# Antibody substitutions at the surface of an archaeal ASCH domain protein

Target, an ASCH domain-containing protein from a Candidatus Bathyarchaeota archaeon: MSYMPAISFSGVTSIGPFWKQILEGRKTQTCRRPRKRPIKEGDRLVLYWKQRIPRNRKPIHLIGVAVCTRVERKKYRDFAFDDQFARRDGFRDSEELRKWFGPVEVHGDEIYEVIHFKLLSKDGGREEQK

Starting antibody Fv, heavy chain (HC) and light chain (LC): VH: QVQLQQSDAELVKPGASVKISCKASGYDFSYYLMHWVKQKPEQGLEWIGYILPSFDITKYNEKFKGKATLTADKSSSTAYMQLNSLTSEDSAVYFCKMVLLDYWGQGTTLTVSS VL: DIVMTQSQKFMSTSLGNRVSVTCKASQNVREYLAWFQQKPGQSPKTLIYSATNRHSGVPDRFTGSGSGTDFTLTINNVQSEDLAEYFCQQYLDSRLTFGGGTKLEIK

Here is the predicted structure of the unmutated complex.
């Protein structure tokens, strides 16, 4: 069973683009609407960034391969005011997160899968292991 | 269905404090923001702050920090706003409101008069 | 803070005419814009939410348009009961901000 879900990132926040934050170890989770084929703890994930270009082919830039370390199901209202959650998701704080997700009053009951991940080293020299 | 019923008009002296209530019904009070808004003639509408009762989270407009204190009683589904050290500048109509479906309370007129 | 500007403080029109009230946001508020009608001594009444959606019970002569930073409330076939003040409000940021209001007068 070699299912490797692909997850794309195209966002930019006040603390930088998501792809760069992932490479730097600052963004360690993503919130997605529930998938038909759910991602599970232990799954290997292929992380991409996409530039918007017109036309037939879209360049896809590999960020890396990650392992899913945890999946939570949460309503938006349950994380909308959590600054630490927001930082793990790549936002400066929960105020920036709420501008991204929209007002809690409208969207608060929407359910998200919070996919936690750890980027795997592409070579044996990464400092994270020391 | 959704109703926001505010306490009656108040006539108070300068320097006093007042506590305005907003009783909510027809929805799950604890899980939605309750906003407070001030309206004076010629100055329009000003946002005072909000409270989220389930987590006891408040946020204030900087202009009203120290002036207003927002609280909620989940068991009675009632939000409160206390205004301190009243002056004539606090004379206004105060509304509680929700953004979802844009419900407004009927307003509470506060008159600060010597 | 997101500043909401209604450049017209007063507008005059005649019964049956079409009038447009404008509102400009200092930042992109997407569709999270509401319009209110307020008559003297009353609470504001919601006309439009999500920039374009009429609230329940609002006559179809009221329409909202725009997104982002530029918004318009259009009143077609103005009626005598439309004599009121009209406000916009953004709610993208839960620190709510309001336009200064536009008073509609009917000659």
């Amino acid at each position: 069973m070699s299912y490797m879900p692909a997850i794309s990132f195209s966002g930019v926040t006040s603390i930088g683009p998501f792809w760069k934050q992932i490479l730097e170890g600052r963004k360690t989770q993503t919130c997605r609407r529930p998938r038909k084929r759910p991602i599970k703890e232990g799954d290997r994930l292929v992380l991409y960034w996409k530039q918007r270009i017109p036309r037939n082919r879209k360049p896809i830039h590999l960020i890396g391969v990650a392992v899913c370390t945890r999946v939570e199901r949460k309503k938006y209202r349950d994380f909308a005011f959590d600054d630490q959650f927001a930082r793990r998701d790549g936002f400066r704080d929960s105020e920036e997160l709420r501008k991204w997700f929209g007002p809690v009053e409208v969207h608060g009951d929407e359910i998200y899968e919070v996919i936690h991940f750890k980027l795997l080293s592409k070579d044996g020299g990464r400092e994270e292991q020391k | 269905q959704v109703q926001l019923q505010q306490s009656d008009a108040e006539l108070v002296k300068p320097g006093a404090s007042v506590k305005i209530s907003c009783k909510a019904s027809g929805y799950d009070f604890s899980y939605y923001l309750m906003h407070w808004v001030k309206q004076k003639p010629e100055q329009g509408l000003e946002w005072i702050g909000y409270i989220l009762p389930s987590f006891d989270i408040t946020k204030y407009n900087e202009k009203f920090k120290g002036k207003a204190t927002l609280t909620a009683d989940k068991s009675s589904s009632t939000a409160y706003m206390q205004l301190n050290s009243l002056t004539s500048e606090d004379s206004a109509v105060y509304f509680c409101k929700m953004v979802l479906l844009d419900y407004w309370g009927q307003g509470t007129t506060l008159t600060v008069s010597s | 803070d997101i500043v909401m500007t209604q450049s017209q403080k007063f507008m005059s029109t005649s019964l049956g005419n079409r009038v447009s009230v404008t509102c400009k946001a200092s930042q992109n508020v997407r569709e999270y814009l509401a319009w209110f009608q307020q008559k003297p001594g009353q609470s504001p009444k919601t006309l439009i939410y999500s920039a374009t959606n009429r609230h329940s019970g609002v006559p179809d002569r009221f329409t909202g348009s725009g997104s982002g930073t530029d918004f318009t409330l259009t009143i077609n076939n103005v009626q005598s009961e439309d004599l009121a003040e009209y406000f916009c409000q953004q709610y993208l940021d839960s620190r709510l901000t309001f336009g200064g209001g536009t008073k509609l007068e009917i000659k």

The site is a largely helical surface. The HC meets Arg77, Phe81, Glu95 and Glu105, while the LC lies along the stretch from Lys99 to His107. Antibody residues are labelled HC or LC and numbered sequentially along each chain; unlabelled residues are the target's. All structures and binding outcomes here are computed, not measured.

## 1. LC Q27E + Y91V + S94T

LC Tyr91 packs against Pro103 and Val106, while LC Gln27 and LC Ser94 graze Lys99 and Glu105, respectively. The mutant comes out behind the starting design in the prediction. LC Val91 hardly reaches Pro103 and the other two positions stay peripheral, so lost ring packing is the likeliest cause.

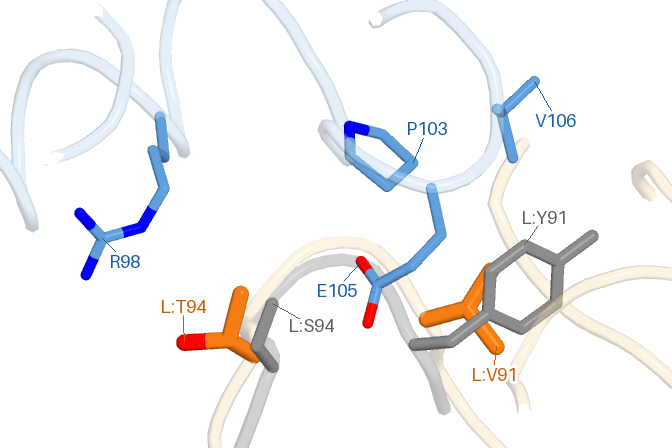
LC Y91V + S94T near Arg98, Pro103, Glu105 and Val106, with old side chains gray, new ones orange and target residues blue. Dashes in these pictures mark polar contacts in a single prediction; the text follows the consensus of the predictions, so the two can differ.

## 2. HC L33F + LC Y91F

In CDR-H1, HC Leu33 contacts Phe81 and Glu105; LC Tyr91 rests on Pro103 and Val106. A much weaker binder is expected, and no reliable complex emerges. Crowding by HC Phe33 or loss of the LC Tyr91 hydroxyl could be responsible.

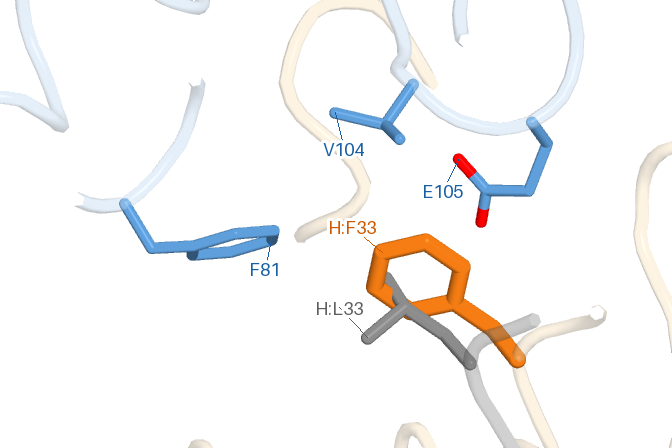
HC L33F with Phe81, Val104 and Glu105.

## 3. HC L33K + H35N + L100E

All three original residues meet Glu105, HC His35 through a hydrogen bond and the leucines through packing. This mutant falls far behind in the prediction, with its placement uncertain. Charges replace two hydrophobic contacts, and HC Glu100 may repel Glu105.

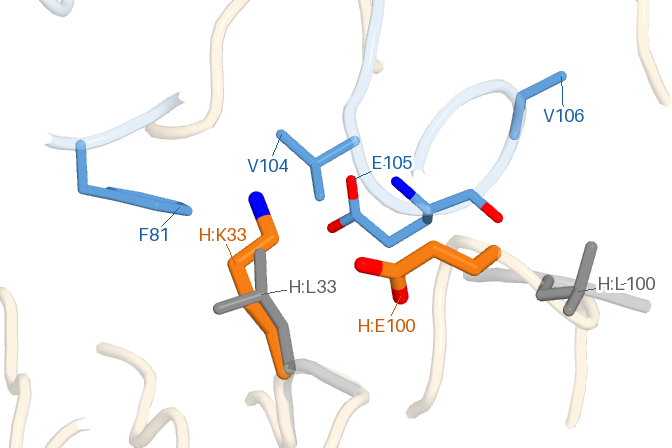
HC L33K + L100E overlaid on the earlier design's pose, with Phe81, Val104, Glu105 and Val106.

## 4. LC S94T

LC Ser94, in CDR-L3, only brushes Glu105. Predicted binding is essentially unchanged, and the starting design stays. LC Thr94 grazes Arg98 instead, trading one marginal contact for another. This suggests that the other substitutions caused the first mutant's setback.

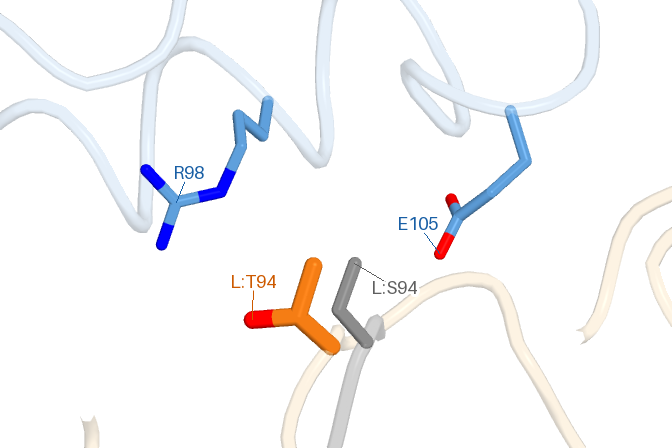
LC S94T with Arg98 and Glu105.

## 5. HC F55S + LC N53T

HC Phe55 skims Arg77, and LC Asn53 has no stable target contact. The pair comes out ahead in the prediction and becomes the working design. Neither new residue engages the target consistently, so the contacts do not explain the gain.

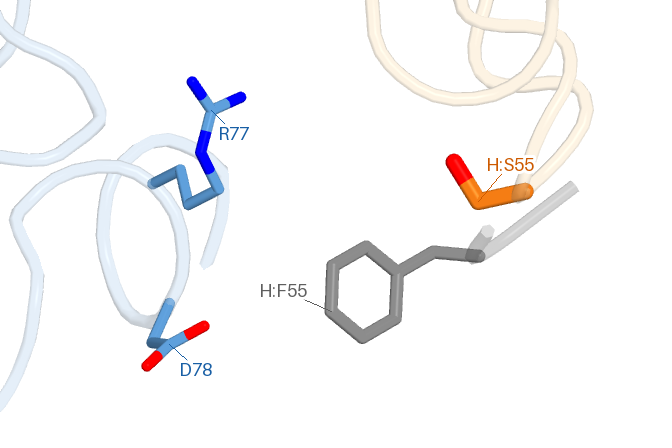
HC F55S with Arg77 and Asp78.

## 6. HC L100I + LC Y32S + S94K

In the working design, HC Leu100 packs against Glu105 and Val106, and LC Ser94 hydrogen-bonds to Glu105. LC Tyr32 covers Gly102, Pro103 and His107, hydrogen-bonding to the last. The mutant is expected to bind far more weakly and has no dependable pose. Serine cannot fill the space of a tyrosine ring, a plausible cause, though the other substitutions may contribute.

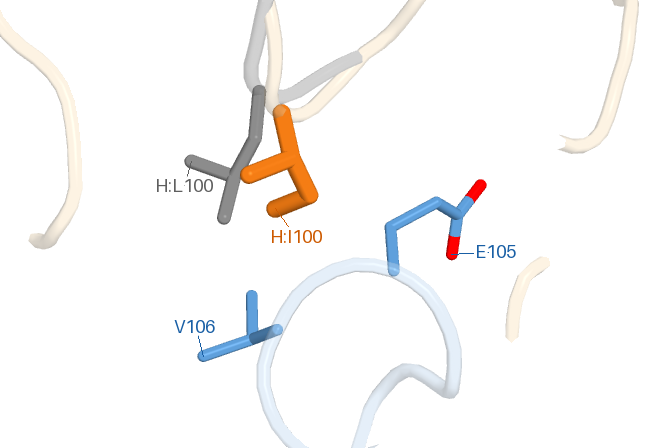
HC L100I overlaid on the earlier design's pose, with Glu105 and Val106.

## 7. HC I57R

HC Ile57, in CDR-H2, lies against Phe81. The prediction puts the mutant behind the working design. HC Arg57 keeps that packing and even adds a hydrogen bond to the Phe81 backbone. The bond may not repay the cost of confining a flexible, charged side chain beside a hydrophobic ring.

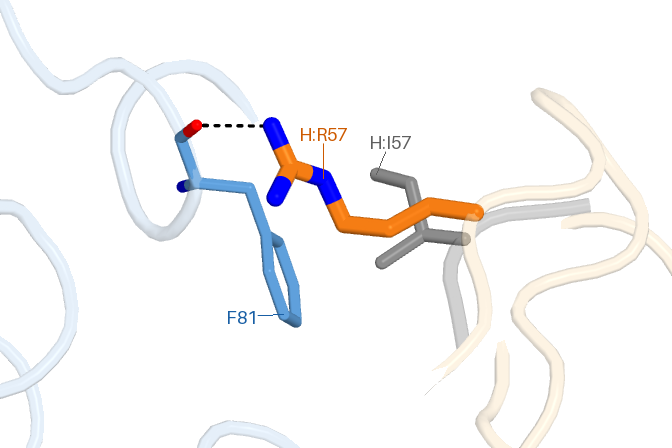
HC I57R with Phe81.

## 8. HC Y31R

HC Tyr31 packs on Arg77 and forms a backbone hydrogen bond with it. The mutant comes out level in the prediction and is not retained. HC Arg31 preserves both contacts and gains a salt bridge to Asp109, but it also approaches Lys75 and Arg77. Attraction and repulsion probably cancel.

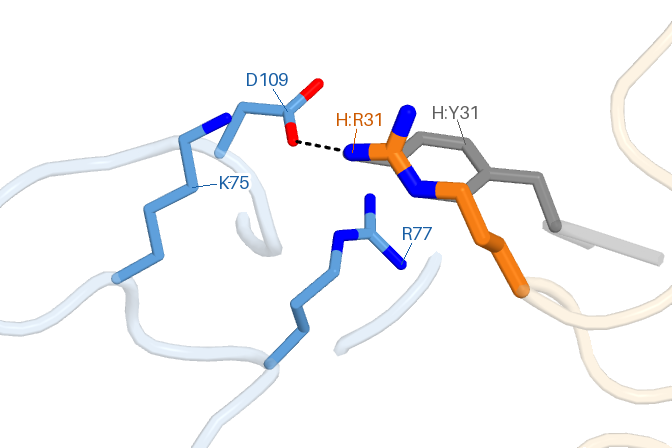
HC Y31R with Lys75, Arg77 and Asp109.

## 9. HC L100R + LC R30Y

HC Leu100 contacts Glu105 and Val106, while LC Arg30 hydrogen-bonds to the Trp100 backbone. The expected result is a weaker binder. HC Arg100 packs only on Glu105, without a salt bridge, and LC Tyr30 makes no lasting contact. LC Leu92 also loses its packing on Lys99, so both chains appear to give up some grip.

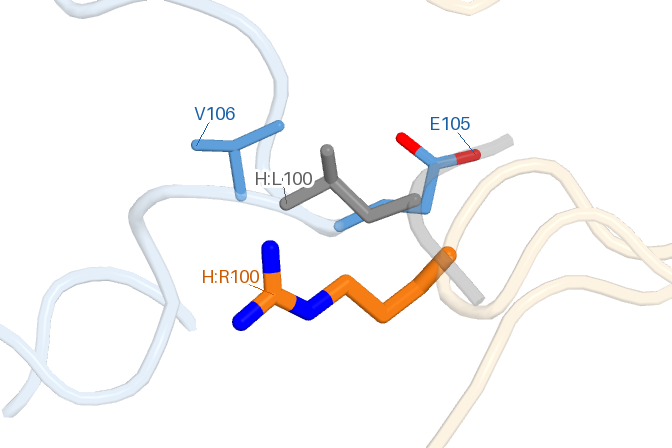
HC L100R with Glu105 and Val106.

## 10. HC L52P

HC Leu52 is another CDR-H2 contact for Phe81. With proline here, the design comes out behind in the prediction. HC Pro52 no longer holds against the target, probably because it is too short, and packing gained between LC Tyr91 and Val106 does not compensate.

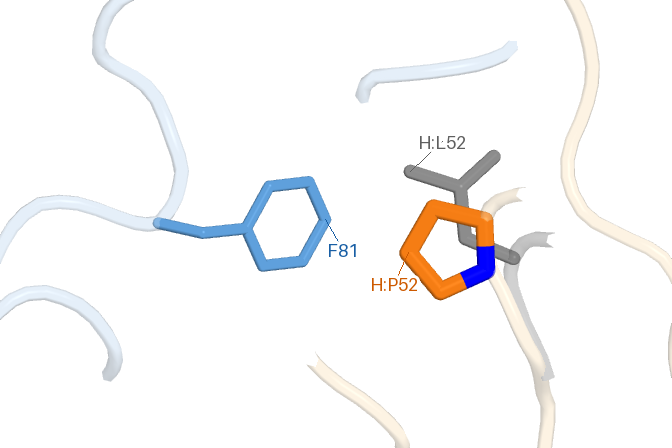
HC L52P with Phe81.

## 11. HC D28N + L33P + L101K

Of these residues, only HC Leu33 makes steady target contact, at Glu105. The mutant is expected to be a stronger binder and becomes the working design.

HC Pro33 packs on Phe81, while the other two new residues remain without stable contacts. HC Tyr32 now meets Glu105, and LC Ser94 hydrogen-bonds to Arg98. Lost are the hydrogen bonds from HC Tyr31 to Arg77 and HC His35 to Glu105, along with HC Ile57 packing on Phe81. Proline may reseat CDR-H1, but its effect is not isolated.

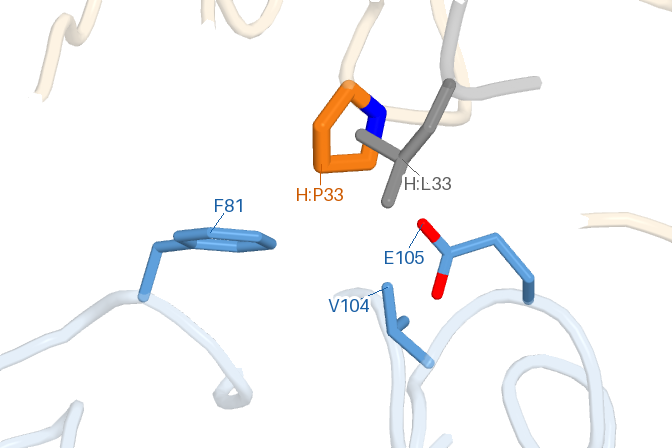
HC L33P with Phe81, Val104 and Glu105.

## 12. HC V99P + L100K + LC Y32R

HC Val99 and HC Leu100, in CDR-H3, flank Glu105. LC Tyr32 packs on Gly102, Pro103 and Val106 and hydrogen-bonds to His107. The prediction places this mutant far behind, without a credible binding mode. Proline may distort CDR-H3, and the two cations probably suit these packing positions poorly.

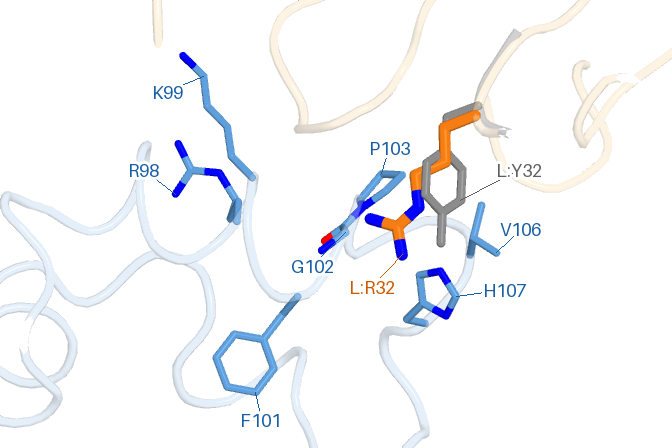
LC Y32R with Arg98, Lys99, Phe101, Gly102, Pro103, Val106 and His107.

## 13. HC P33V + LC Y32T

HC Pro33 touches Phe81, and LC Tyr32 spans the patch from Gly102 to His107. Much weaker binding is expected, and the complex is poorly defined. Threonine offers a hydroxyl but likely lacks the reach and flat surface of tyrosine; removing the proline may also matter.

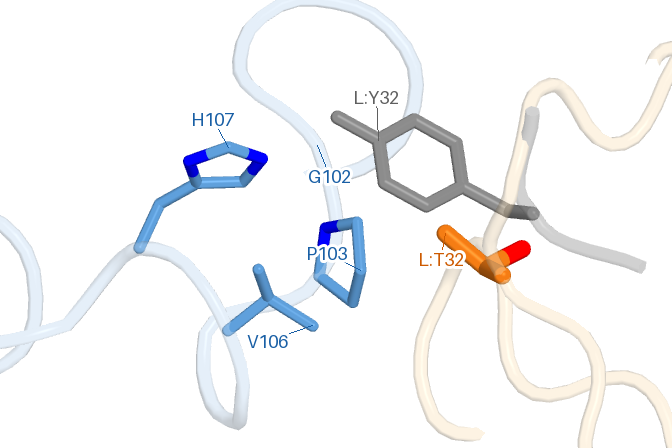
LC Y32T with Gly102, Pro103, Val106 and His107.

## 14. LC S94T

LC Ser94 now hydrogen-bonds to Arg98, a contact absent from the starting design. The mutant comes out ahead in the prediction and becomes the working design. LC Thr94 keeps the bond, so the contacts alone do not explain the gain. Its branched side chain may steady an established interaction, which would fit the neutral result when this position was only marginally engaged.

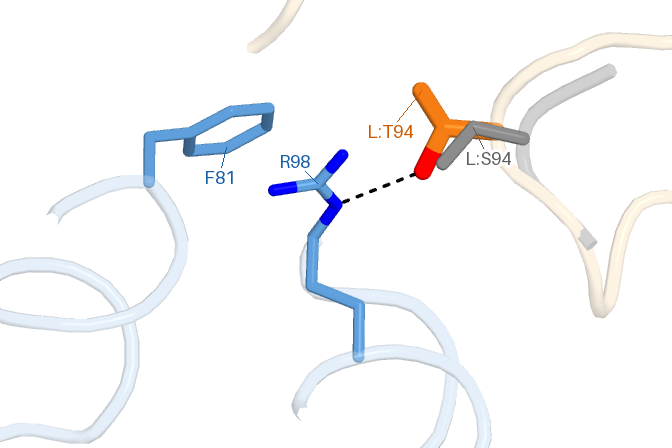
LC S94T with Phe81 and Arg98.

## 15. HC Y31S + Y50W + LC Y32L

HC Tyr31 packs on Arg77, and HC Tyr50 contacts Phe81 while hydrogen-bonding to Arg98. LC Tyr32 meets Pro103 and Val106 and hydrogen-bonds to His107. The mutant is expected to be a far weaker binder, with no trustworthy pose, and is dropped. Leucine cannot bond to His107, serine offers little packing and tryptophan may be too bulky, so any of the three could contribute.

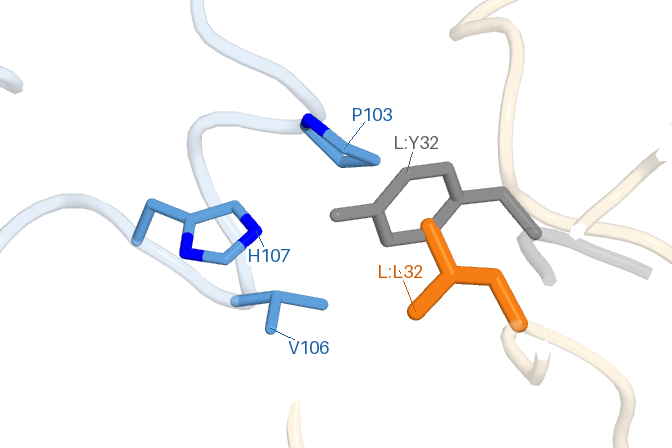
LC Y32L with Pro103, Val106 and His107.

## The resulting design

The best design carries HC D28N + L33P + F55S + L101K and LC N53T + S94T. It comes out far ahead of the start in the prediction, with a confidently modelled interface.

Its sequence: VH: QVQLQQSDAELVKPGASVKISCKASGYNFSYYPMHWVKQKPEQGLEWIGYILPSSDITKYNEKFKGKATLTADKSSSTAYMQLNSLTSEDSAVYFCKMVLKDYWGQGTTLTVSS VL: DIVMTQSQKFMSTSLGNRVSVTCKASQNVREYLAWFQQKPGQSPKTLIYSATTRHSGVPDRFTGSGSGTDFTLTINNVQSEDLAEYFCQQYLDTRLTFGGGTKLEIK

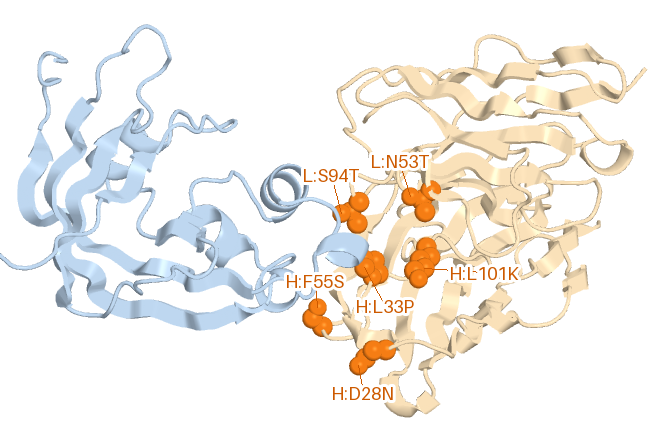
The whole final complex, target pale blue and binder pale orange, with side chains that differ from the start as orange spheres.

## What the predictions favor

Around Phe81, the predictions favor hydrophobic packing from HC Pro33, HC Tyr50, HC Leu52 and HC Ile57. Glu105, despite its charge, is held by packing from HC Tyr32, HC Val99 and HC Leu100. The Pro103 patch appears to want aromatic rings from LC Tyr91 and LC Tyr32, the latter also hydrogen-bonding to His107.

Polar contacts complete the site. Arg98 takes hydroxyl partners, HC Tyr50 and LC Thr94. Lys99 receives a backbone hydrogen bond from LC Arg30, packing from LC Leu92 and a salt bridge from LC Asp93. Beside Arg77, HC position 31 tolerates tyrosine or arginine.

The clearest substitutions to avoid are proline at HC 52 and arginine at HC 57, each unfavorable alone. Replacing LC Tyr32 or HC Leu100 also looks risky: every such mutant falls behind in the prediction, although all carry other substitutions too.